# A minibinder against a ribonuclease P protein, side chain by side chain

The starting design is a 94-residue minibinder that sits against the ribonuclease P protein component from Nitrosomonadaceae, holding it with helices and the loops that follow them. All structures and effects here are model predictions, untested by experiment.

Target sequence: MRFLSKYHRLHNAEDFSSVLRFRCSNNGEFFRIFARPNNLAYSRLGFIVAVKVERLAVNRNRVKRLLRELFRAKHQQLSGLDFVVRLQRGFSFEDSPRARAEADILITQLLRCRD

Starting design: HETFEESFQSVKALGYMIIKEFYMDGAPDGESLEDKMKTINSIYKTVIKEFSERVKERGITKKEDMKKTIDRFIMKHLSKHFFFGDTKQEILNE

The two are predicted to dock like this:
């Protein structure tokens, strides 16, 4: 099964809110990431950024690509969790390796949300 | 055995909870609680107006259909403040 299909994304407001309300989250420099258990054999990913934080579509798309690549690489490890990633600070292309490393760490720490 | 009115009020209350939780956790740090609440209430009022009109216009009576209807309006109006979901599909709205 391809990880980036529509079945691996959060699509509606209720699903986003459900993850946020579970209150299992970690905060970094660029991202705040929330997670909650789902009852599925795979993970789902939602991305949020306030308009004021990143106005340029090219930059938002770069962040989404970074996250999709990371989730694809880790998909087996992330099974059974829904994630919401909030970009809280825009970053330049040269900061992307640092942002990816941060997201990797935050997501790995959130495996505890399976409890 | 919920009545129409019980379902309608329940779905409105759910809508408020979704908007508030989404905005409180999604808004940039540094915005005052007062400003956040003003925005939440403004979004909610607009959503409820459009939701109520659509329910009456279409004769929607099932709670599950009400939930789908209000979710659509919530997504519409939250997208004025946030970018979320599949951006490739959302580019048409910019």
């Amino acid at each position: 099964m391809r990880f980036l299909s529509k079945y691996h994304r959060l699509h509606n407001a209720e699903d986003f809110s459900s993850v946020l309300r579970f209150r299992c989250s970690n905060n970094g420099e660029f991202f705040r990431i929330f997670a909650r258990p789902n009852n599925l054999a795979y993970s789902r990913l939602g991305f949020i950024v306030a308009v004021k934080v990143e106005r340029l579509a090219v930059n938002r798309n770069r962040v989404k690509r970074l996250l999709r690549e990371l989730f694809r690489a880790k998909h087996q490890q992330l099974s059974g969790l829904d994630f919401v990633v909030r970009l809280q600070r825009g970053f330049s292309f040269e900061d992307s390796p640092r942002a990816r490393a941060e997201a990797d760490i935050l997501i790995t720490q959130l495996l505890r949300c399976r409890d | 055995h919920e009545t129409f009115e019980e379902s309608f009020q329940s779905v409105k209350a759910l809508g408020y909870m979704i908007i508030k939780e989404f905005y409180m956790d999604g808004a940039p740090d540094g915005e005052s609680l007062e400003d956040k609440m003003k925005t939440i209430n403004s979004i909610y009022k607009t959503v409820i107006k459009e939701f109520s009109e659509r329910v009456k216009e279409r004769g929607i009576t099932k709670k599950e259909d009400m939930k789908k209807t209000i979710d659509r309006f919530i997504m519409k109006h939250l997208s004025k403040h946030f970018f979320f979901g599949d951006t490739k599909q959302e580019i048409l709205n910019e």

Binder helix 1 lies along the target helix running from A13 to R21, with the binder's F22 resting on target F16 and I48. The next loop reaches target A50 and R86. Binder helix 3 brings D71, I74 and M75 around target A13. Beyond it, binder residues 81 to 85 form backbone hydrogen bonds with target F47, V49 and V51, much as neighboring strands do in a sheet.

## Helix 3 and the residues beyond it

Trial 1 examines M75W in helix 3 together with T87D in the following loop. Predicted binding is diminished. Tryptophan keeps the methionine's contacts with target N12 and A13 and reaches F16, while position 87 loses its faint touch on target K64. Helix 1, meanwhile, gives up packing against target E14, L20 and R21. The large ring may disturb that helix, but this trial cannot separate the mutations. The starting design remains the current lead.

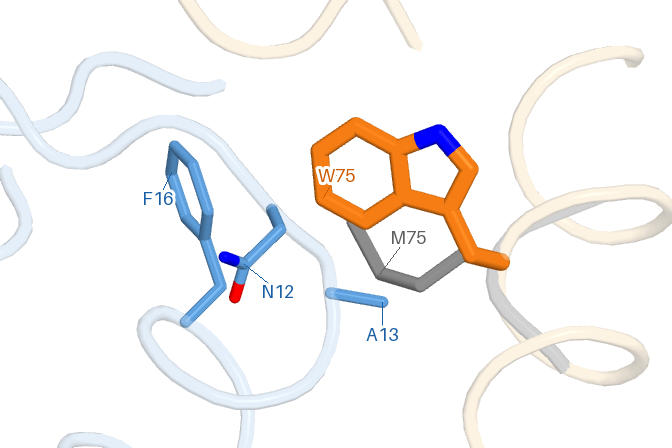
M75W near target N12, A13 and F16, with the old binder laid onto the new pose, the old side chain gray, the new one orange and target residues blue. These views use one predicted model apiece and draw its polar contacts as dashes; the discussion ignores those that don't recur across predictions.

In trial 2, the E94Y variant's predicted grip is about as tight as before. The glutamate at the binder's C-terminus only grazes target A57, and tyrosine finds no lasting partner. Little is lost or gained, and E94 stays.

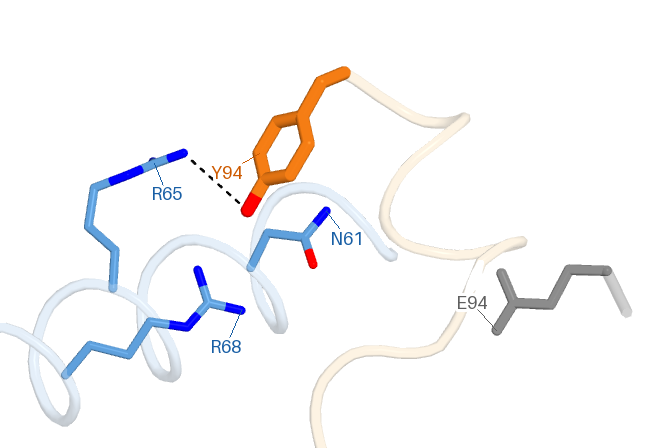
E94Y with target N61, R65 and R68, the old binder superimposed on the new pose.

In trial 3, the F83D variant is predicted to bind more tightly than the current lead. Phenylalanine in this loop lies against target V49, V51 and R60. Aspartate keeps the backbone hydrogen bond to V49 and forms salt bridges with target R60 and K64, suggesting that this basic patch prefers a negative charge to an aromatic ring. The pose also shifts: binder E21 gains a salt bridge to target R21, while binder P28 and F84 lose contact with target A50 and I48, respectively. F83D is carried forward.

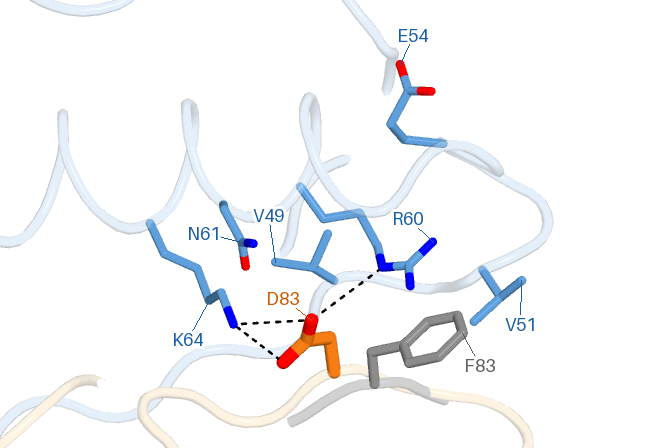
F83D among target V49, V51, R60 and K64.

Trial 4 makes M75W alone, which greatly weakens predicted affinity. The tryptophan adds target H11 and F16 to the N12 and A13 that methionine already touches, so the contacts do not explain the loss. Perhaps the rigid ring fits poorly where a flexible chain can adapt. Touching more of the target need not mean fitting it better, and M75 is retained.

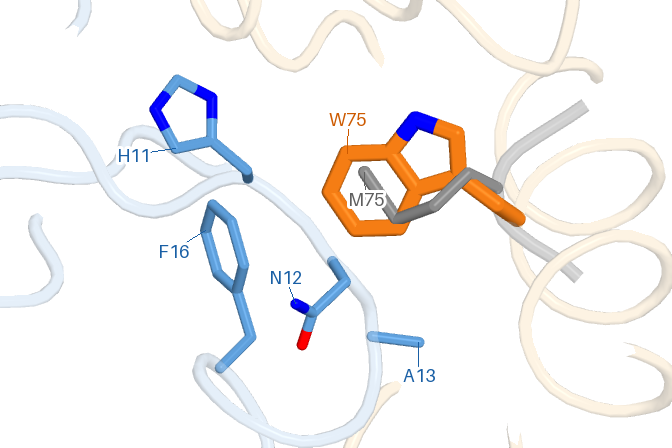
M75W beside target H11, N12, A13 and F16.

## The loop facing target R60 and K64

After D83A in trial 5, the computed affinity is lower. Alanine preserves the backbone hydrogen bond with target V49 but cannot pair with R60 or K64. Since the mutation simply removes the carboxylate, it suggests that aspartate contributes something of its own, beyond being smaller than phenylalanine.

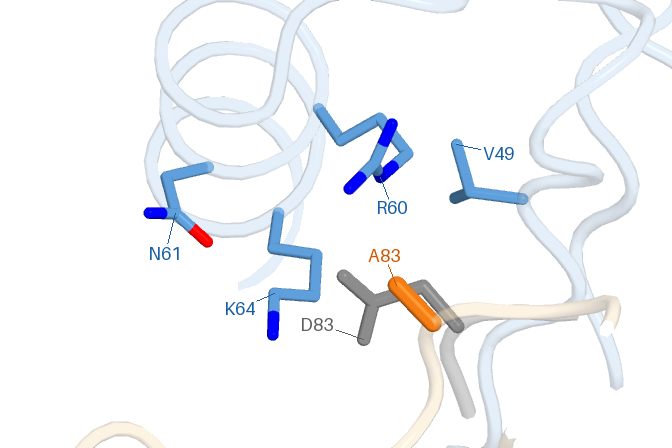
D83A with target V49, R60, N61 and K64.

Predicted affinity after D83Y, in trial 6, is reduced. Tyrosine settles against target V49, V51 and R60 as phenylalanine did, and binder F84 regains target I48. That packing apparently cannot make up for the missing salt bridges. The current lead keeps D83.

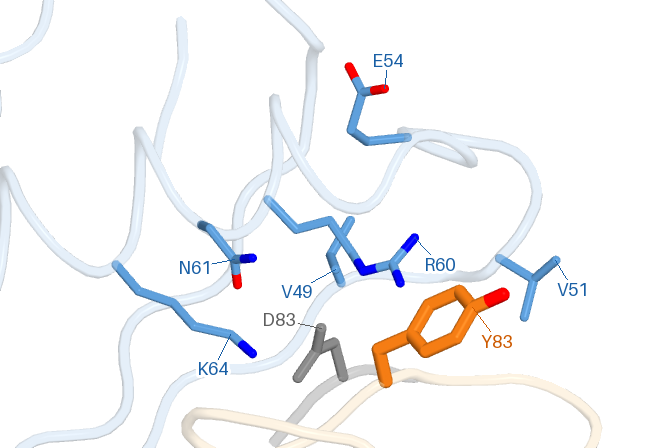
D83Y near target V49, V51, R60 and K64.

## Around target F16 and I48, and the charged rim

Trial 7 examines E21L in helix 1. Modelled binding is essentially unaffected. Glutamate offers a hydrogen bond to target S17 and a salt bridge to R21; leucine instead lies against target S17, L20 and R21. Polar and nonpolar contacts seem to trade about evenly here, and the mutation is not adopted.

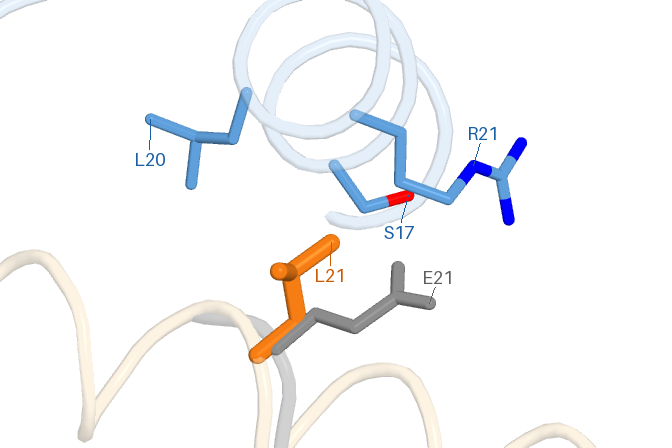
E21L against target S17, L20 and R21.

In trial 8, the F82L variant's computed grip is neither appreciably tighter nor looser. Leucine covers target I48 and A50 just as phenylalanine does, so this loop position appears not to need an aromatic ring. F82 stays in the current lead.

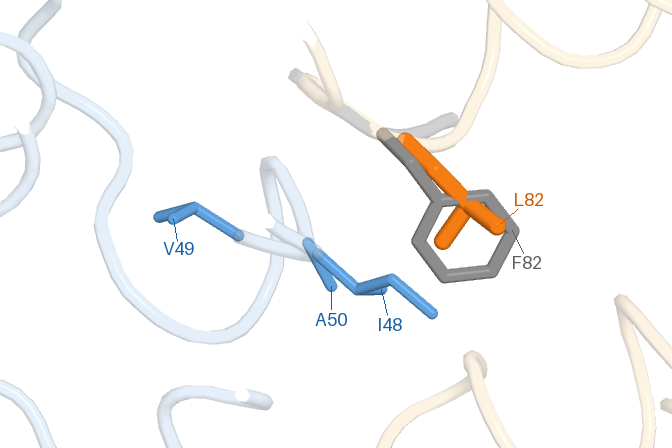
F82L alongside target I48, V49 and A50.

The D86S variant of trial 9 is expected to bind about as tightly as the current lead. The loop aspartate forms salt bridges with target R9 and R68, whereas serine merely brushes R9, L10 and H11. Compare position 83: salt bridges are not all worth the same. These may only just repay the cost of stripping water from the charges. The serine is not kept.

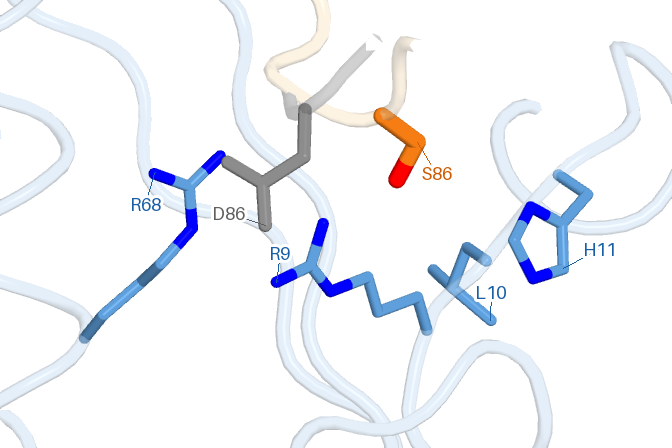
D86S with target R9, L10, H11 and R68.

Trial 10 introduces F84W, which weakens predicted affinity. The loop phenylalanine rests on target F16 and makes a backbone hydrogen bond with F47. Tryptophan still meets F16 and extends to target N12 and A13, but the backbone bond disappears. Accommodating the larger ring may pull the loop away from the target strand, and F84 is retained.

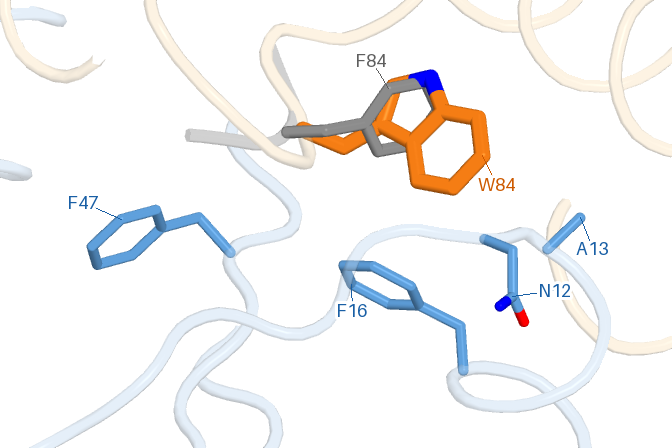
F84W among target N12, A13, F16 and F47.

After F22Y and A27W together in trial 11, the modelled affinity is much lower. Tyrosine keeps helix 1 in contact with target F16 and I48, but brings a hydroxyl into nonpolar surroundings. In the next loop, tryptophan reaches target K52, where alanine only skimmed R86. Binder D29 also loses its salt bridge to target R86, and binder D25 its contact with target L20. Either mutation could be responsible, and neither is carried forward.

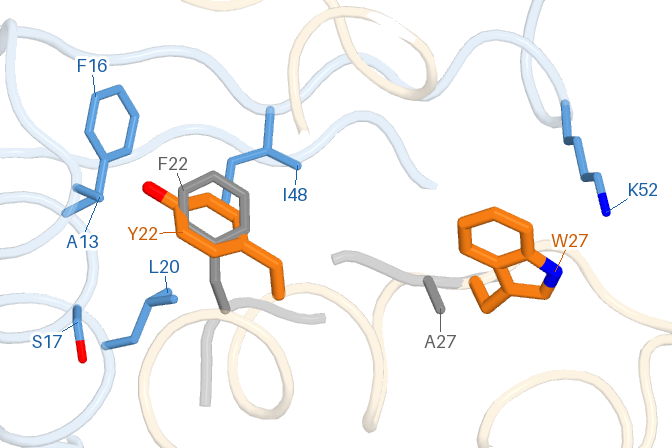
F22Y and A27W with target F16, L20, I48 and K52.

## Target N12 and A13, and the basic patches

Predicted affinity after M75T, in trial 12, is reduced. The short, branched threonine hardly reaches target N12 and A13, which methionine covers, and binder D71 stops packing against A13. Helix 3 seems to need methionine's length here, so M75 stays.

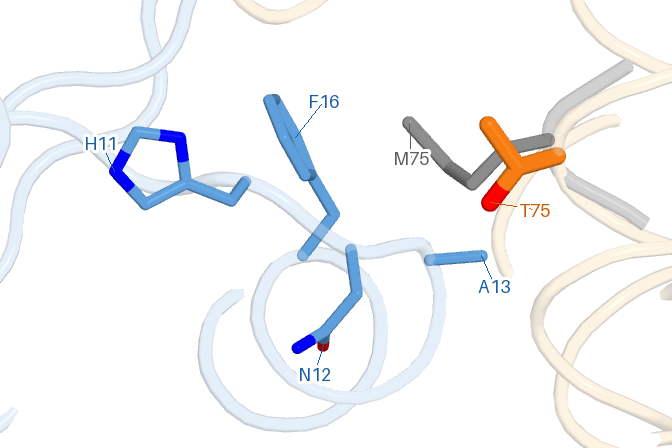
M75T near target H11, N12, A13 and F16.

Trial 13 examines D83L with E94D. Computed binding is sharply diminished. Leucine keeps the backbone bond to target V49 and touches R60, but forfeits the salt bridges to R60 and K64. In the current lead, binder E94 pairs with target R9 and R68; the shorter aspartate holds no steady contact. The other position 83 variants make D83L a likely contributor, though its share is unresolved. Both mutations are dropped.

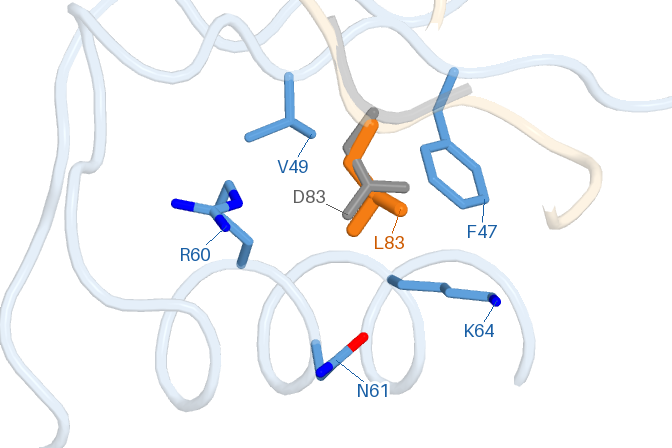
D83L beside target F47, V49, R60 and K64.

In trial 14, the M75S variant's predicted grip is looser than before. Serine loses target N12 and only grazes A13. With smaller polar residues and bulky tryptophan all faring worse, the site appears to suit a long, flexible, nonpolar side chain. The current lead is unchanged.

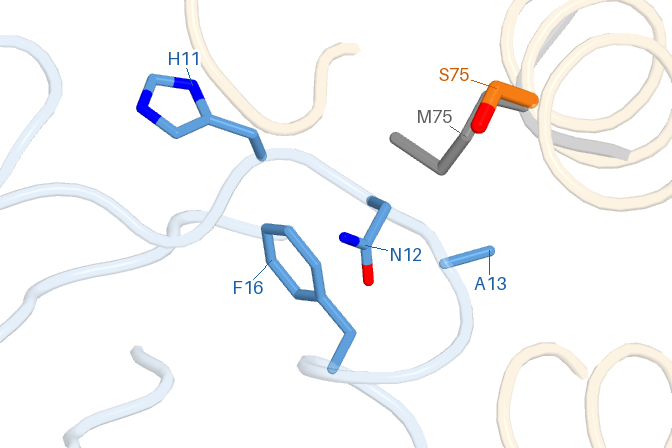
M75S with target H11, N12, A13 and F16.

## Helix 1 and the surface near target H11

The trial 15 variant, carrying D25A and D86L, is predicted to bind far more tightly than the current lead. In helix 1, alanine gives up target F34 and a salt bridge with R23, but keeps the L20 contact and the backbone hydrogen bond to target R86. In the loop, leucine replaces salt bridges to target R9 and R68 with packing against R9 and H11. Nearby, the backbone of binder G85 gains a hydrogen bond to target R68, and binder E90 engages target R9 and H11.

Shedding carboxylates that are costly to bury may help, as may the new contacts around the loop. Neither mutation is tested alone, so the credit belongs to the pair, and both are carried forward.

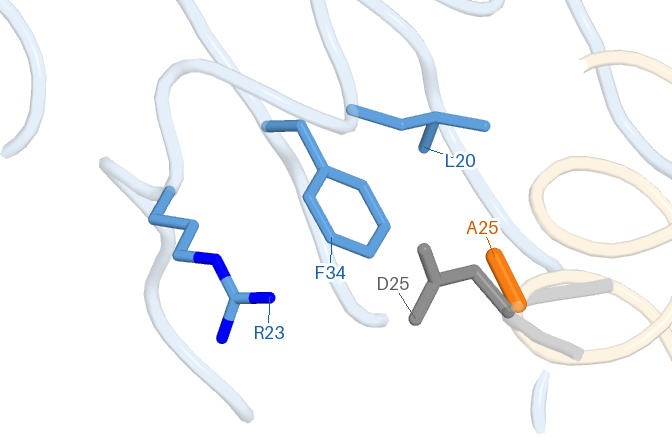
D25A near target L20, R23 and F34.

Trial 16 combines I18H and A27Q, which together weaken predicted affinity. On helix 1, isoleucine spans target A13, E14 and S17, while histidine lets go of A13. Glutamine at loop position 27 loses the backbone hydrogen bond to target R86, and binder D29 loses its salt bridge to that arginine. The same bridge vanishes in the variant containing A27W, hinting that this loop needs a small residue, although neither trial isolates position 27. Both mutations are set aside.

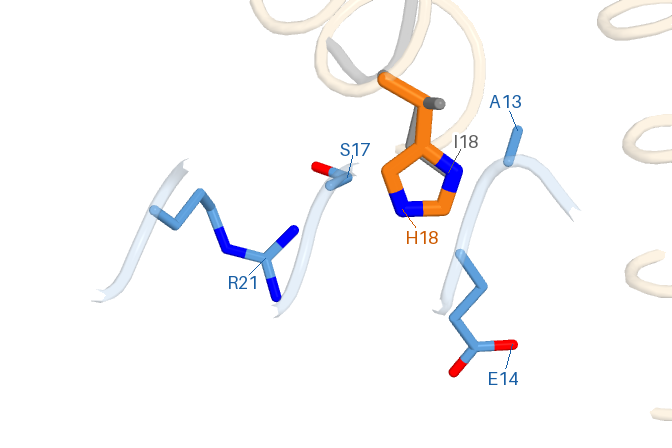
I18H against target A13, E14, S17 and R21.

After F22I in trial 17, the predicted affinity is higher. Isoleucine keeps helix 1 on target F16 and exchanges I48 for A13. Binder F84 now takes up target I48, binder E21 forms a salt bridge with target R23, and binder E90 gains a hydrogen bond to target H11. A more compact hydrophobic residue may let helix and loop share this surface more comfortably. F22I joins the current lead.

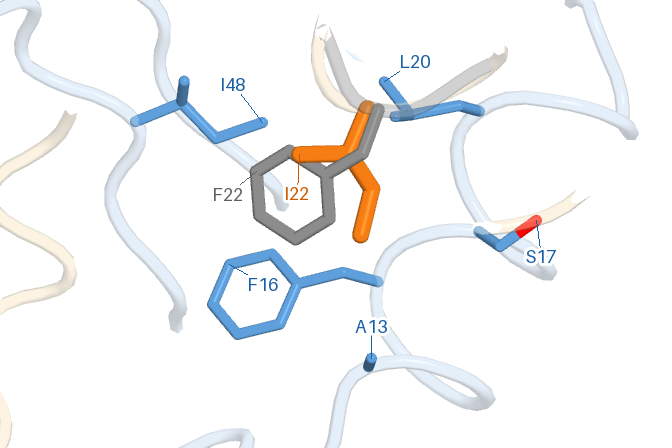
F22I among target A13, F16, L20 and I48.

Computed affinity after E90Q, in trial 18, is about unchanged. The helix 4 glutamate has a salt bridge to target R9 and a hydrogen bond to H11, whereas glutamine scarcely touches either. Binder E94 comes to rest against target H11 and N12, which may compensate. E90 is retained.

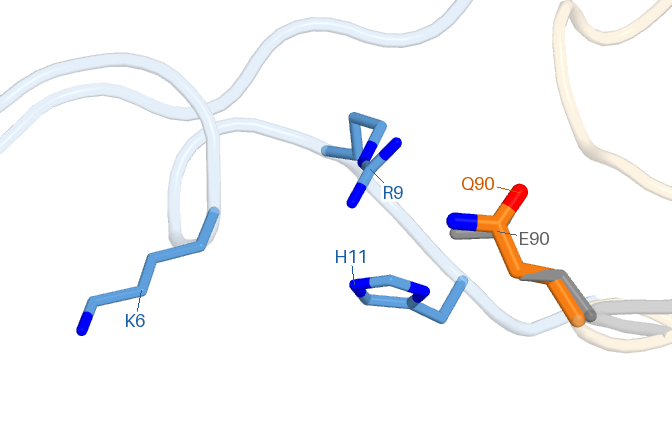
E90Q with target K6, R9 and H11.

## What this target wants from a binder

The best design overall comes from trial 17 and carries F22I, D25A, F83D and D86L. It is predicted to bind far better than the starting design, with a confidently modelled interface.

Final design: HETFEESFQSVKALGYMIIKEIYMAGAPDGESLEDKMKTINSIYKTVIKEFSERVKERGITKKEDMKKTIDRFIMKHLSKHFDFGLTKQEILNE

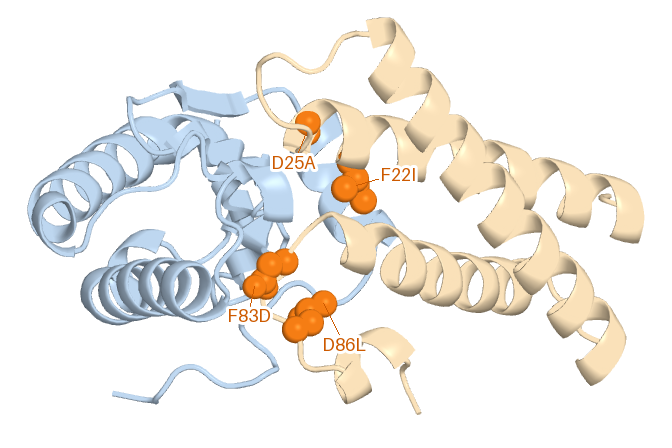
The whole final complex, with the target pale blue, the binder pale orange and side chains that differ from the start as orange spheres.

The predictions favor a binder loop that pairs its backbone with target V49 and V51 and presents aspartate at position 83 to target R60 and K64. Alanine and aromatic residues serve less well there. Acidic residues are not favored everywhere, however: alanine at binder position 25 and leucine at 86, taken together, do much better than aspartates.

Around target A13, F16 and I48, the predictions favor carefully sized hydrophobic side chains on the binder: isoleucine at 22, methionine at 75 and phenylalanine at 84. They argue against tryptophan at 75 or 84 and against short polar residues at 75. Less certainly, because the evidence comes from paired mutations, they favor keeping binder I18 and a small residue at 27, beside target R86. Binder positions 21, 82 and 90 tolerate the replacements tried, leaving some freedom around the positions that carry the interface.